Reading the interface of a minibinder for glutathione transferase

The target is a glutathione transferase from the fungal order Hypocreales, possibly a single domain of the full protein.

Target sequence: MSQITLFTDSRVPCPQRLLLTIHELGLQIKDIREVDISKFEHKRPEILELNPFGAVPFIRDETYDPPLMLAESRAIARYLAQAYGSKDVSASLLPDPNDIVAIAKFEEAASIELTSFDAVANQLVFEELFKPYVLSDYPHSKNRDLI

The starting binder has 67 residues: MSREEARELIREFRRRNPDAVLLLYELGEIVYAAVLPERVARGEPLTEEAFREAFEEARRVVEEARQ

Predicted complex (target, then binder):
Amino acid sequence: MSQITLFTDSRVPCPQRLLLTIHELGLQIKDIREVDISKFEHKRPEILELNPFGAVPFIRDETYDPPLMLAESRAIARYLAQAYGSKDVSASLLPDPNDIVAIAKFEEAASIELTSFDAVANQLVFEELFKPYVLSDYPHSKNRDLI
Amino acid sequence: MSREEARELIREFRRRNPDAVLLLYELGEIVYAAVLPERVARGEPLTEEAFREAFEEARRVVEEARQ
Repeated sequence: MSQITLFTDSRVPCPQRLLLTIHELGLQIKDIREVDISKFEHKRPEILELNPFGAVPFIRDETYDPPLMLAESRAIARYLAQAYGSKDVSASLLPDPNDIVAIAKFEEAASIELTSFDAVANQLVFEELFKPYVLSDYPHSKNRDLI
Repeated sequence: MSREEARELIREFRRRNPDAVLLLYELGEIVYAAVLPERVARGEPLTEEAFREAFEEARRVVEEARQ
């Protein structure tokens, strides 16, 4: 059992990259805290104090003192893979931290993913799921069940 | 984008970046985003089961590209 609290809105899907990474790691999240974005809870002072960008998902990892507060699903996924992967799993997911060329290639690929592929995924989600379905009859998200 | 187009993108990305397996999971979101609209187009409701099935499809595609 980890010391991680995941702050998310269970009424919408958590970014699937984060859920897939958590699943690959076999990571058990200690606590999932609901932040209802439809009621603008992500913009309330208590959430802004934890994440000044006023967005979900973000984590609090109490393994450290002070706790690590980390936003951005891509950053969270990479942190989790590095910090919670078994040696074999982490080595299969991430470049060797001592191999500067592999790291450079990883960062190149990550930049291409962010600038070229993420836009496609966001457009699909917005046009096909968010506009016609999320704001009316969208079923309550069960992110907890996927983890 | 279609499900098959998403699969091909992930395969090509893996070919170009054999040591960046974590990024395949970041790309899995494209498969998830393609599967859900296809299910809706077939008249299937967006249920908890639909999200779970889309997640499993994304996981399978990433797993295949990993090998």

The site is mostly helical, taking in target residues P13 to E24, R74 and R78, a loop around L93, and a stretch from F106 to Y133. The binder lays its second helix across this surface, flanked by its first and third. All structures and binding outcomes here are predictions from modeled complexes, with nothing measured. Each mutant is compared with the parent sequence, meaning the best design so far, and substitutions always refer to the binder.

What does E29L do? It is computed to be strongly unfavorable. Binder E29 lies against target Q16 and forms a salt bridge with target R17, whereas the mutant cannot be placed reliably. A hydrophobic side chain probably fits poorly among these polar neighbors.

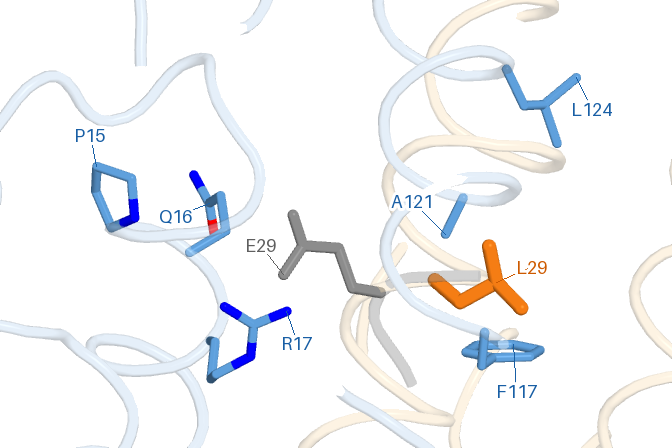
E29L near target Q16, R17 and F117, with the old side chain gray, the new one orange and target residues blue. These views use one predicted model apiece and draw its polar contacts as dashes; the description keeps to bonds found in a majority of the models.

How does L27Q fare? The computed effect is very unfavorable. Binder L27 rests on target E113 and F117, and with glutamine the modeled complex becomes uncertain. An amide is likely a poor replacement for leucine against the phenylalanine ring.

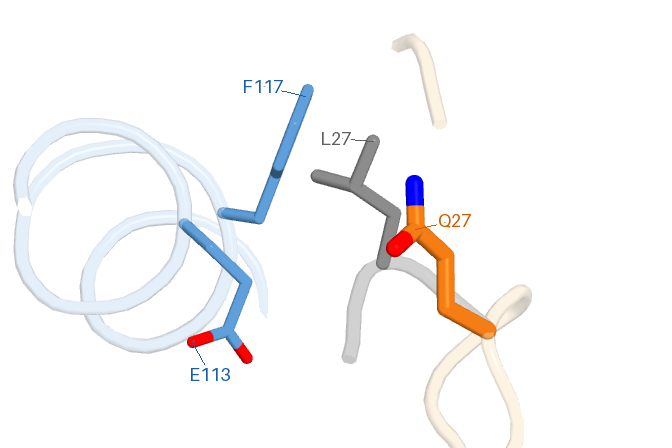
L27Q with target E113 and F117.

What about N17L, in the loop before the second helix? This is computed to be unfavorable. Binder N17 touches target A109, and the mutant has no dependable placement. That contact does not explain the loss, although asparagine can support loop shapes that leucine favors less.

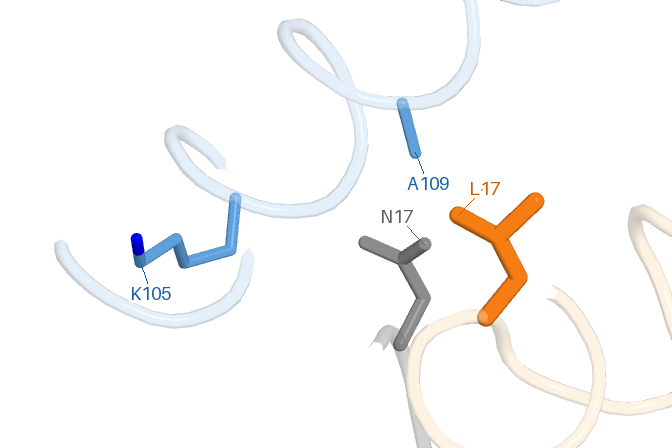
N17L laid onto the earlier design's pose, beside target K105 and A109.

What happens with L23V+E26M? The pair is computed to be strongly favorable and becomes the parent sequence. Binder V23 keeps target F106 and A110, trading A109 for E113. Binder M26 keeps target R17 and R74 and adds contact with A77 and E113. The old glutamate sat close to the like charge of target E113, so methionine plausibly relieves repulsion while adding nonpolar contact. Because the substitutions arrive together, neither can take the credit alone.

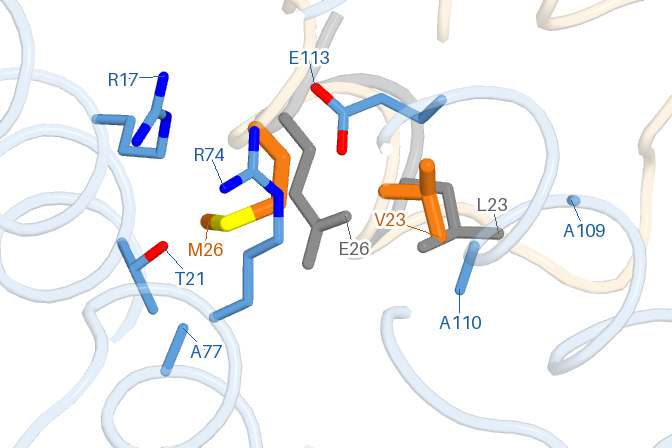
L23V+E26M among target R17, R74, A77, A110 and E113.

How does D19N+Y25M compare? It is computed to be highly unfavorable. In the parent sequence, binder D19 touches target A102, while binder Y25 contacts target L20, E24 and L93 and hydrogen bonds to E24. The mutant's position is uncertain. Methionine cannot replace the tyrosine hydroxyl, but the loop substitution may also contribute.

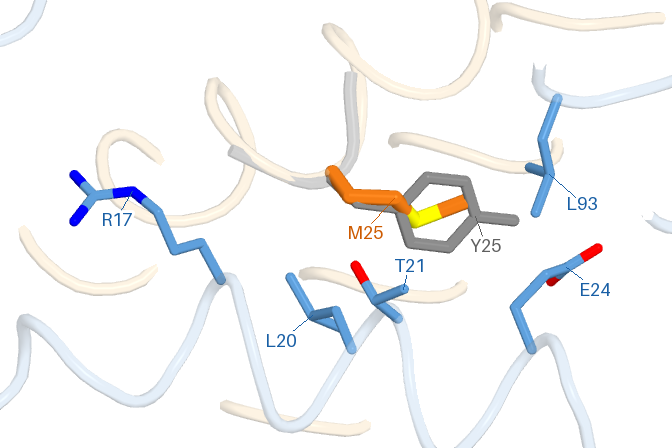
Y25M with target L20, E24 and L93.

And Y25H+L46P? The computed result is unfavorable. Binder H25 keeps target L20 and hydrogen bonds to target T21 and E24, but no longer reaches L93. Binder P46 touches target Y133 as leucine did, and binder M26 loses target A77. The extra hydrogen bond may not repay the lost nonpolar contacts, though the proline's share is unknown.

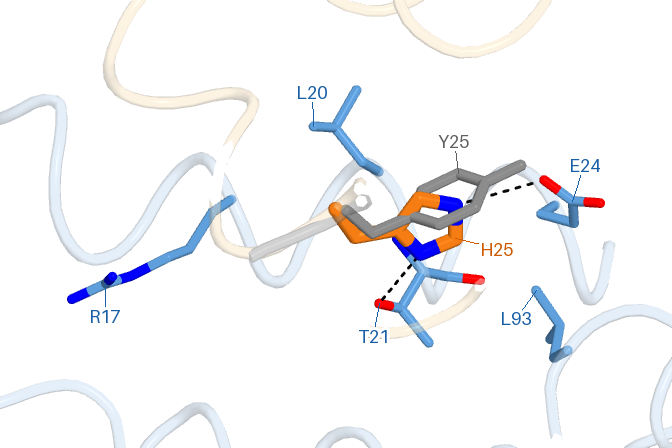
Y25H with target L20, T21, E24 and L93.

What follows from M26Q? This substitution is computed to be very unfavorable. Binder M26 nestles among target R17, R74, A77 and E113, while glutamine yields no trustworthy arrangement. Both side chains are neutral and similar in length, which suggests that methionine's hydrophobicity matters.

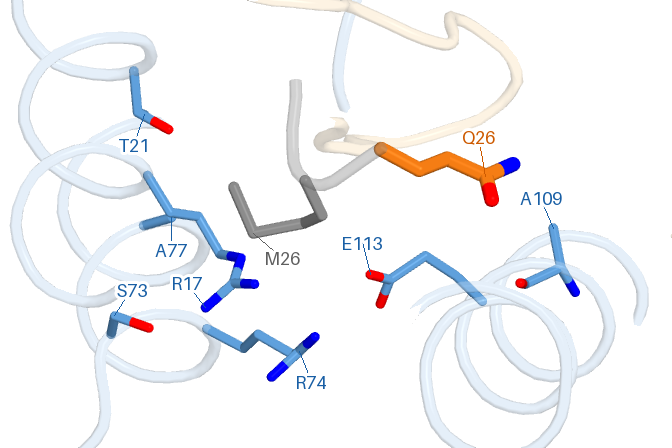
M26Q among target R17, R74, A77 and E113.

What does the charge reversal E29K do? It is computed to be unfavorable. Binder E29 pairs with target R17 but sits near the negative target D118. Lysine reverses this, forming a salt bridge with D118 and a hydrogen bond with target N122 while facing the positive R17. With both charges nearby, either sign seems to carry a cost. Binder L46 also loses target Y133.

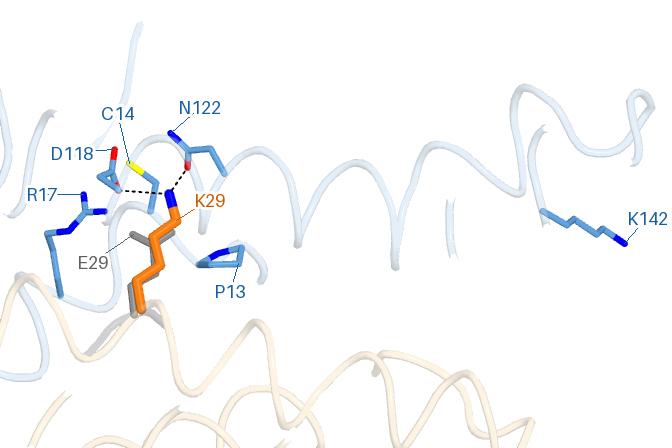
E29K with target P13, R17, D118 and N122.

How is A20R received? The computation finds it strongly unfavorable. Binder A20 sits against target F106, and the mutant does not settle into a credible complex. A long, charged side chain may be hard to accommodate in this close approach.

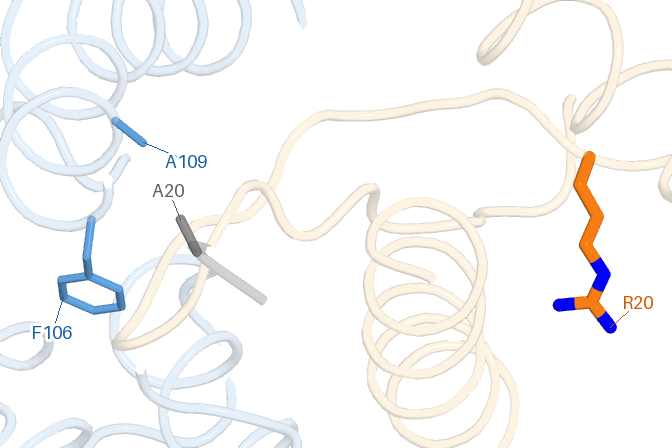
A20R laid onto the earlier design's pose, beside target F106 and A109.

What about F55Y, on the third helix? It is computed to be highly unfavorable. Binder F55 lies on target L19, L20 and H23, and the tyrosine mutant's placement is doubtful. The only addition is a hydroxyl, which may lack room or a partner on this largely nonpolar patch.

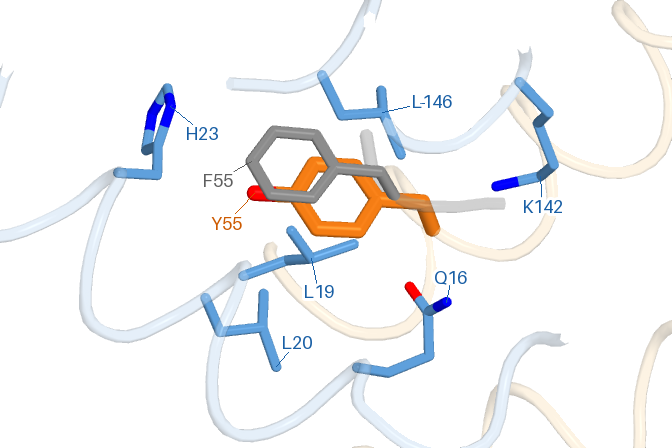
F55Y with target L19, L20 and H23.

How does D19G+V23L turn out? Together they are computed to be very unfavorable. The parent sequence has binder D19 on target A102 and binder V23 on target F106, A110 and E113, but the mutant gives no reliable contacts to compare. Glycine may loosen the loop, or leucine may fit less well alongside binder M26, and the two possibilities cannot be separated.

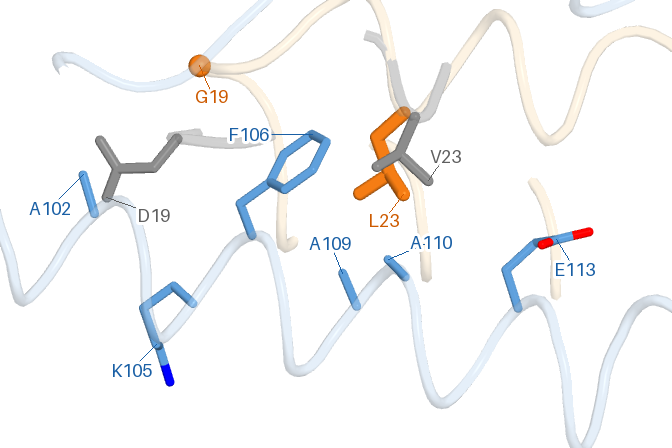
D19G+V23L near target A102, F106, A110 and E113.

What changes with E29Q? It is computed to be about neutral, and the parent sequence stays. Glutamine replaces the salt bridge to target R17 with a hydrogen bond, gives up contact with target P13, and brings no negative charge near target D118. The salt bridge therefore appears dispensable when a polar side chain takes over.

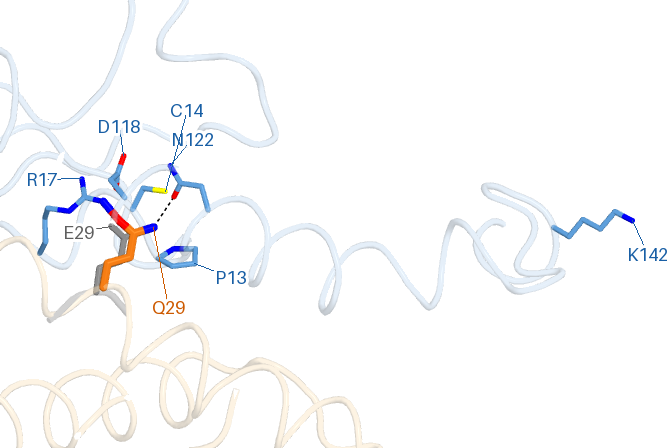
E29Q with target P13, R17 and D118.

What is the effect of P37L? It is computed to be strongly favorable and is carried forward. Binder P37 touches target L129, while leucine reaches both L129 and E128. Binder Y32 also exchanges its hydrogen bond to target Q16 for one to the backbone of target R11. Leucine offers more nonpolar surface and restores a backbone NH within the helix, and either could help.

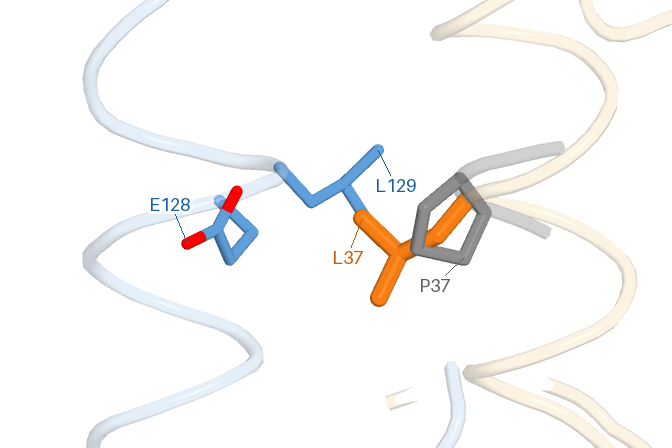
P37L with target E128 and L129.

How does L22R fare? The computed outcome is very unfavorable. Binder L22 is surrounded by target A77, R78, L93, L94 and F106, and its backbone hydrogen bonds to that of L93. Arginine bonds instead to the backbones of target A91 and L94, losing A77 and R78. Binder N17, A20 and V21 lose their contacts too, suggesting that a long, charged residue in this mostly hydrophobic pocket displaces the neighboring segment.

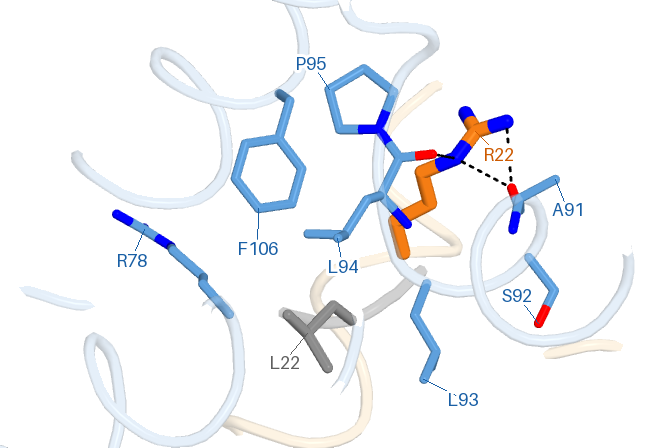
L22R with target R78, A91, L93, L94 and F106.

What does A20L do? It is computed to be strongly unfavorable. Leucine keeps alanine's contact with target F106 and adds target K105 and A109, so contacts alone do not explain the result. Since arginine also does badly at binder position 20, bulk is the likelier problem.

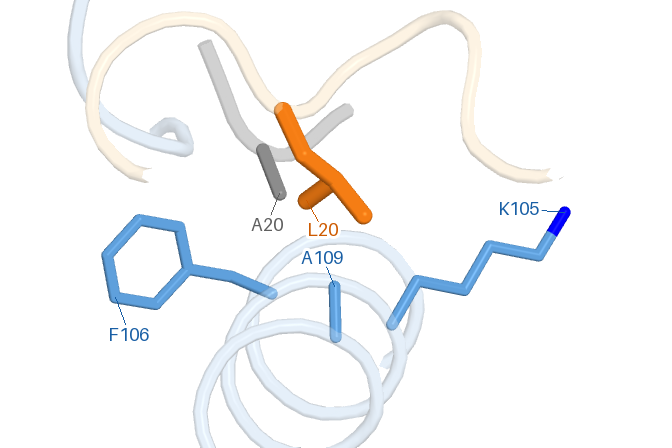
A20L with target K105, F106 and A109.

And D19N+L46G? This pair is computed to be unfavorable. In the current parent sequence, binder D19 only grazes target P95, A102, K105 and F106, and binder L46 brushes target L129. Asparagine retains a faint contact with F106, and glycine has no lasting contact. Such small changes explain little, so the cost may lie in the binder's own loops.

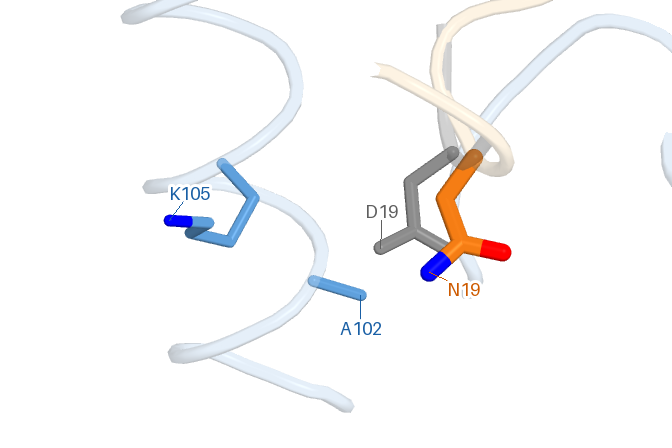
D19N near target A102 and K105.

What happens with A58K? It is computed to be highly unfavorable. Both alanine and lysine touch target L20, but in the mutant binder E29 loses its salt bridge to target R17, binder Y25 loses close contact with target E24, and binder M26 loses target A77. Despite some new contacts elsewhere, the long, positive side chain appears to disturb the second helix's fit.

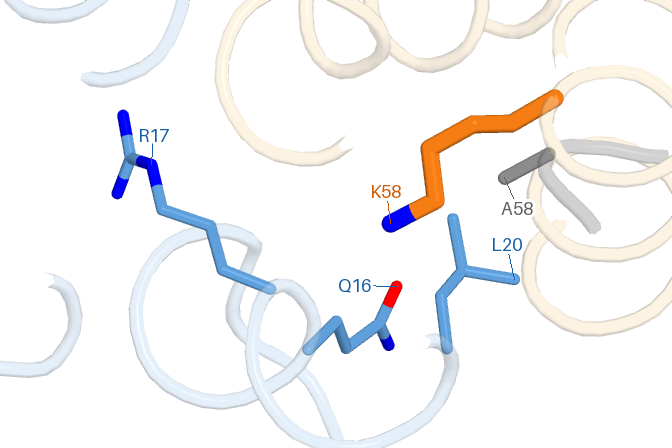
A58K with target Q16, R17 and L20.

How does E29S compare? It is computed to be favorable and joins the parent sequence. Serine gives up the salt bridge with target R17 and only skims target P13, Q16, R17 and L20, while the like-charge pairing with target D118 disappears. Taken with leucine, lysine and glutamine, this suggests that binder position 29 prefers a small, uncharged, polar side chain.

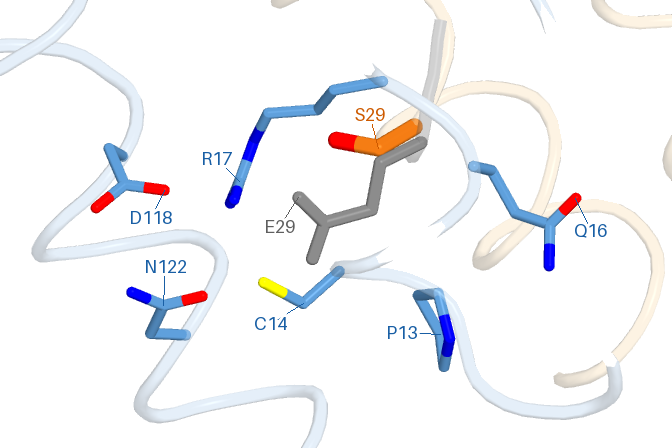
E29S with target P13, Q16, R17 and D118.

What about Y25N? The computed effect is unfavorable. Asparagine keeps target L20 and hydrogen bonds to target T21 and E24, but loses L93, while binder M26 loses target A77. This repeats the histidine pattern without a second substitution, suggesting that tyrosine's large ring and reach are worth more than an extra hydrogen bond.

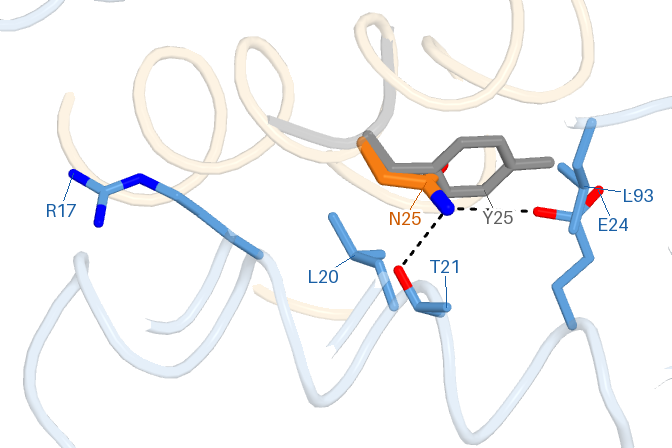
Y25N with target L20, T21, E24 and L93.

The best design overall carries L23V+E26M+E29S+P37L. Its complex is modeled with confidence, and its predicted binding is far better than that of the starting binder.

Final sequence: MSREEARELIREFRRRNPDAVLVLYMLGSIVYAAVLLERVARGEPLTEEAFREAFEEARRVVEEARQ

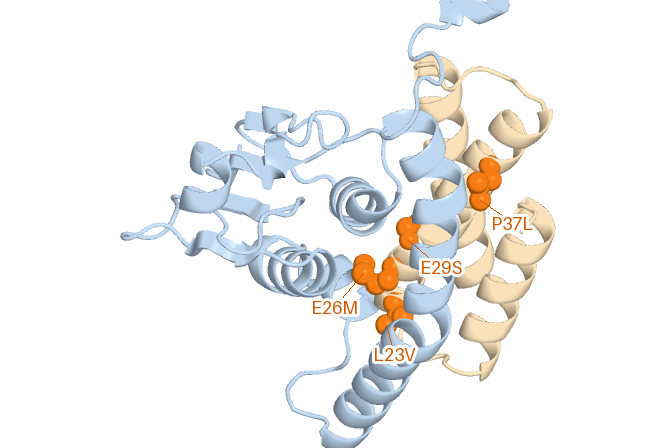
The whole final complex, with the target pale blue, the binder pale orange and side chains that differ from the start as orange spheres.

For this target, the predictions favor an interface carried by nonpolar side chains along the binder's second helix. Binder L22 fills the pocket by target L93 and F106, M26 sits among target R17, R74, A77 and E113, L27 covers target F117, and L37 meets target E128 and L129. Binder V23 accompanies M26, though its own contribution is unresolved. Aromatic residues suit two further spots: binder Y25 spans target L20, E24 and L93, and binder F55 covers target L19, L20 and H23.

The predictions also favor alanine at binder positions 20 and 58, and serine at position 29, between target R17 and D118. They argue against bulk at 20, lysine at 58, polar or charged replacements at 22, 26 and 27, shorter polar residues at 25, a hydroxyl at 55, and leucine or lysine at 29. Leucine at 17 also does poorly, as does every pair that alters binder D19, so that loop is best left as it is.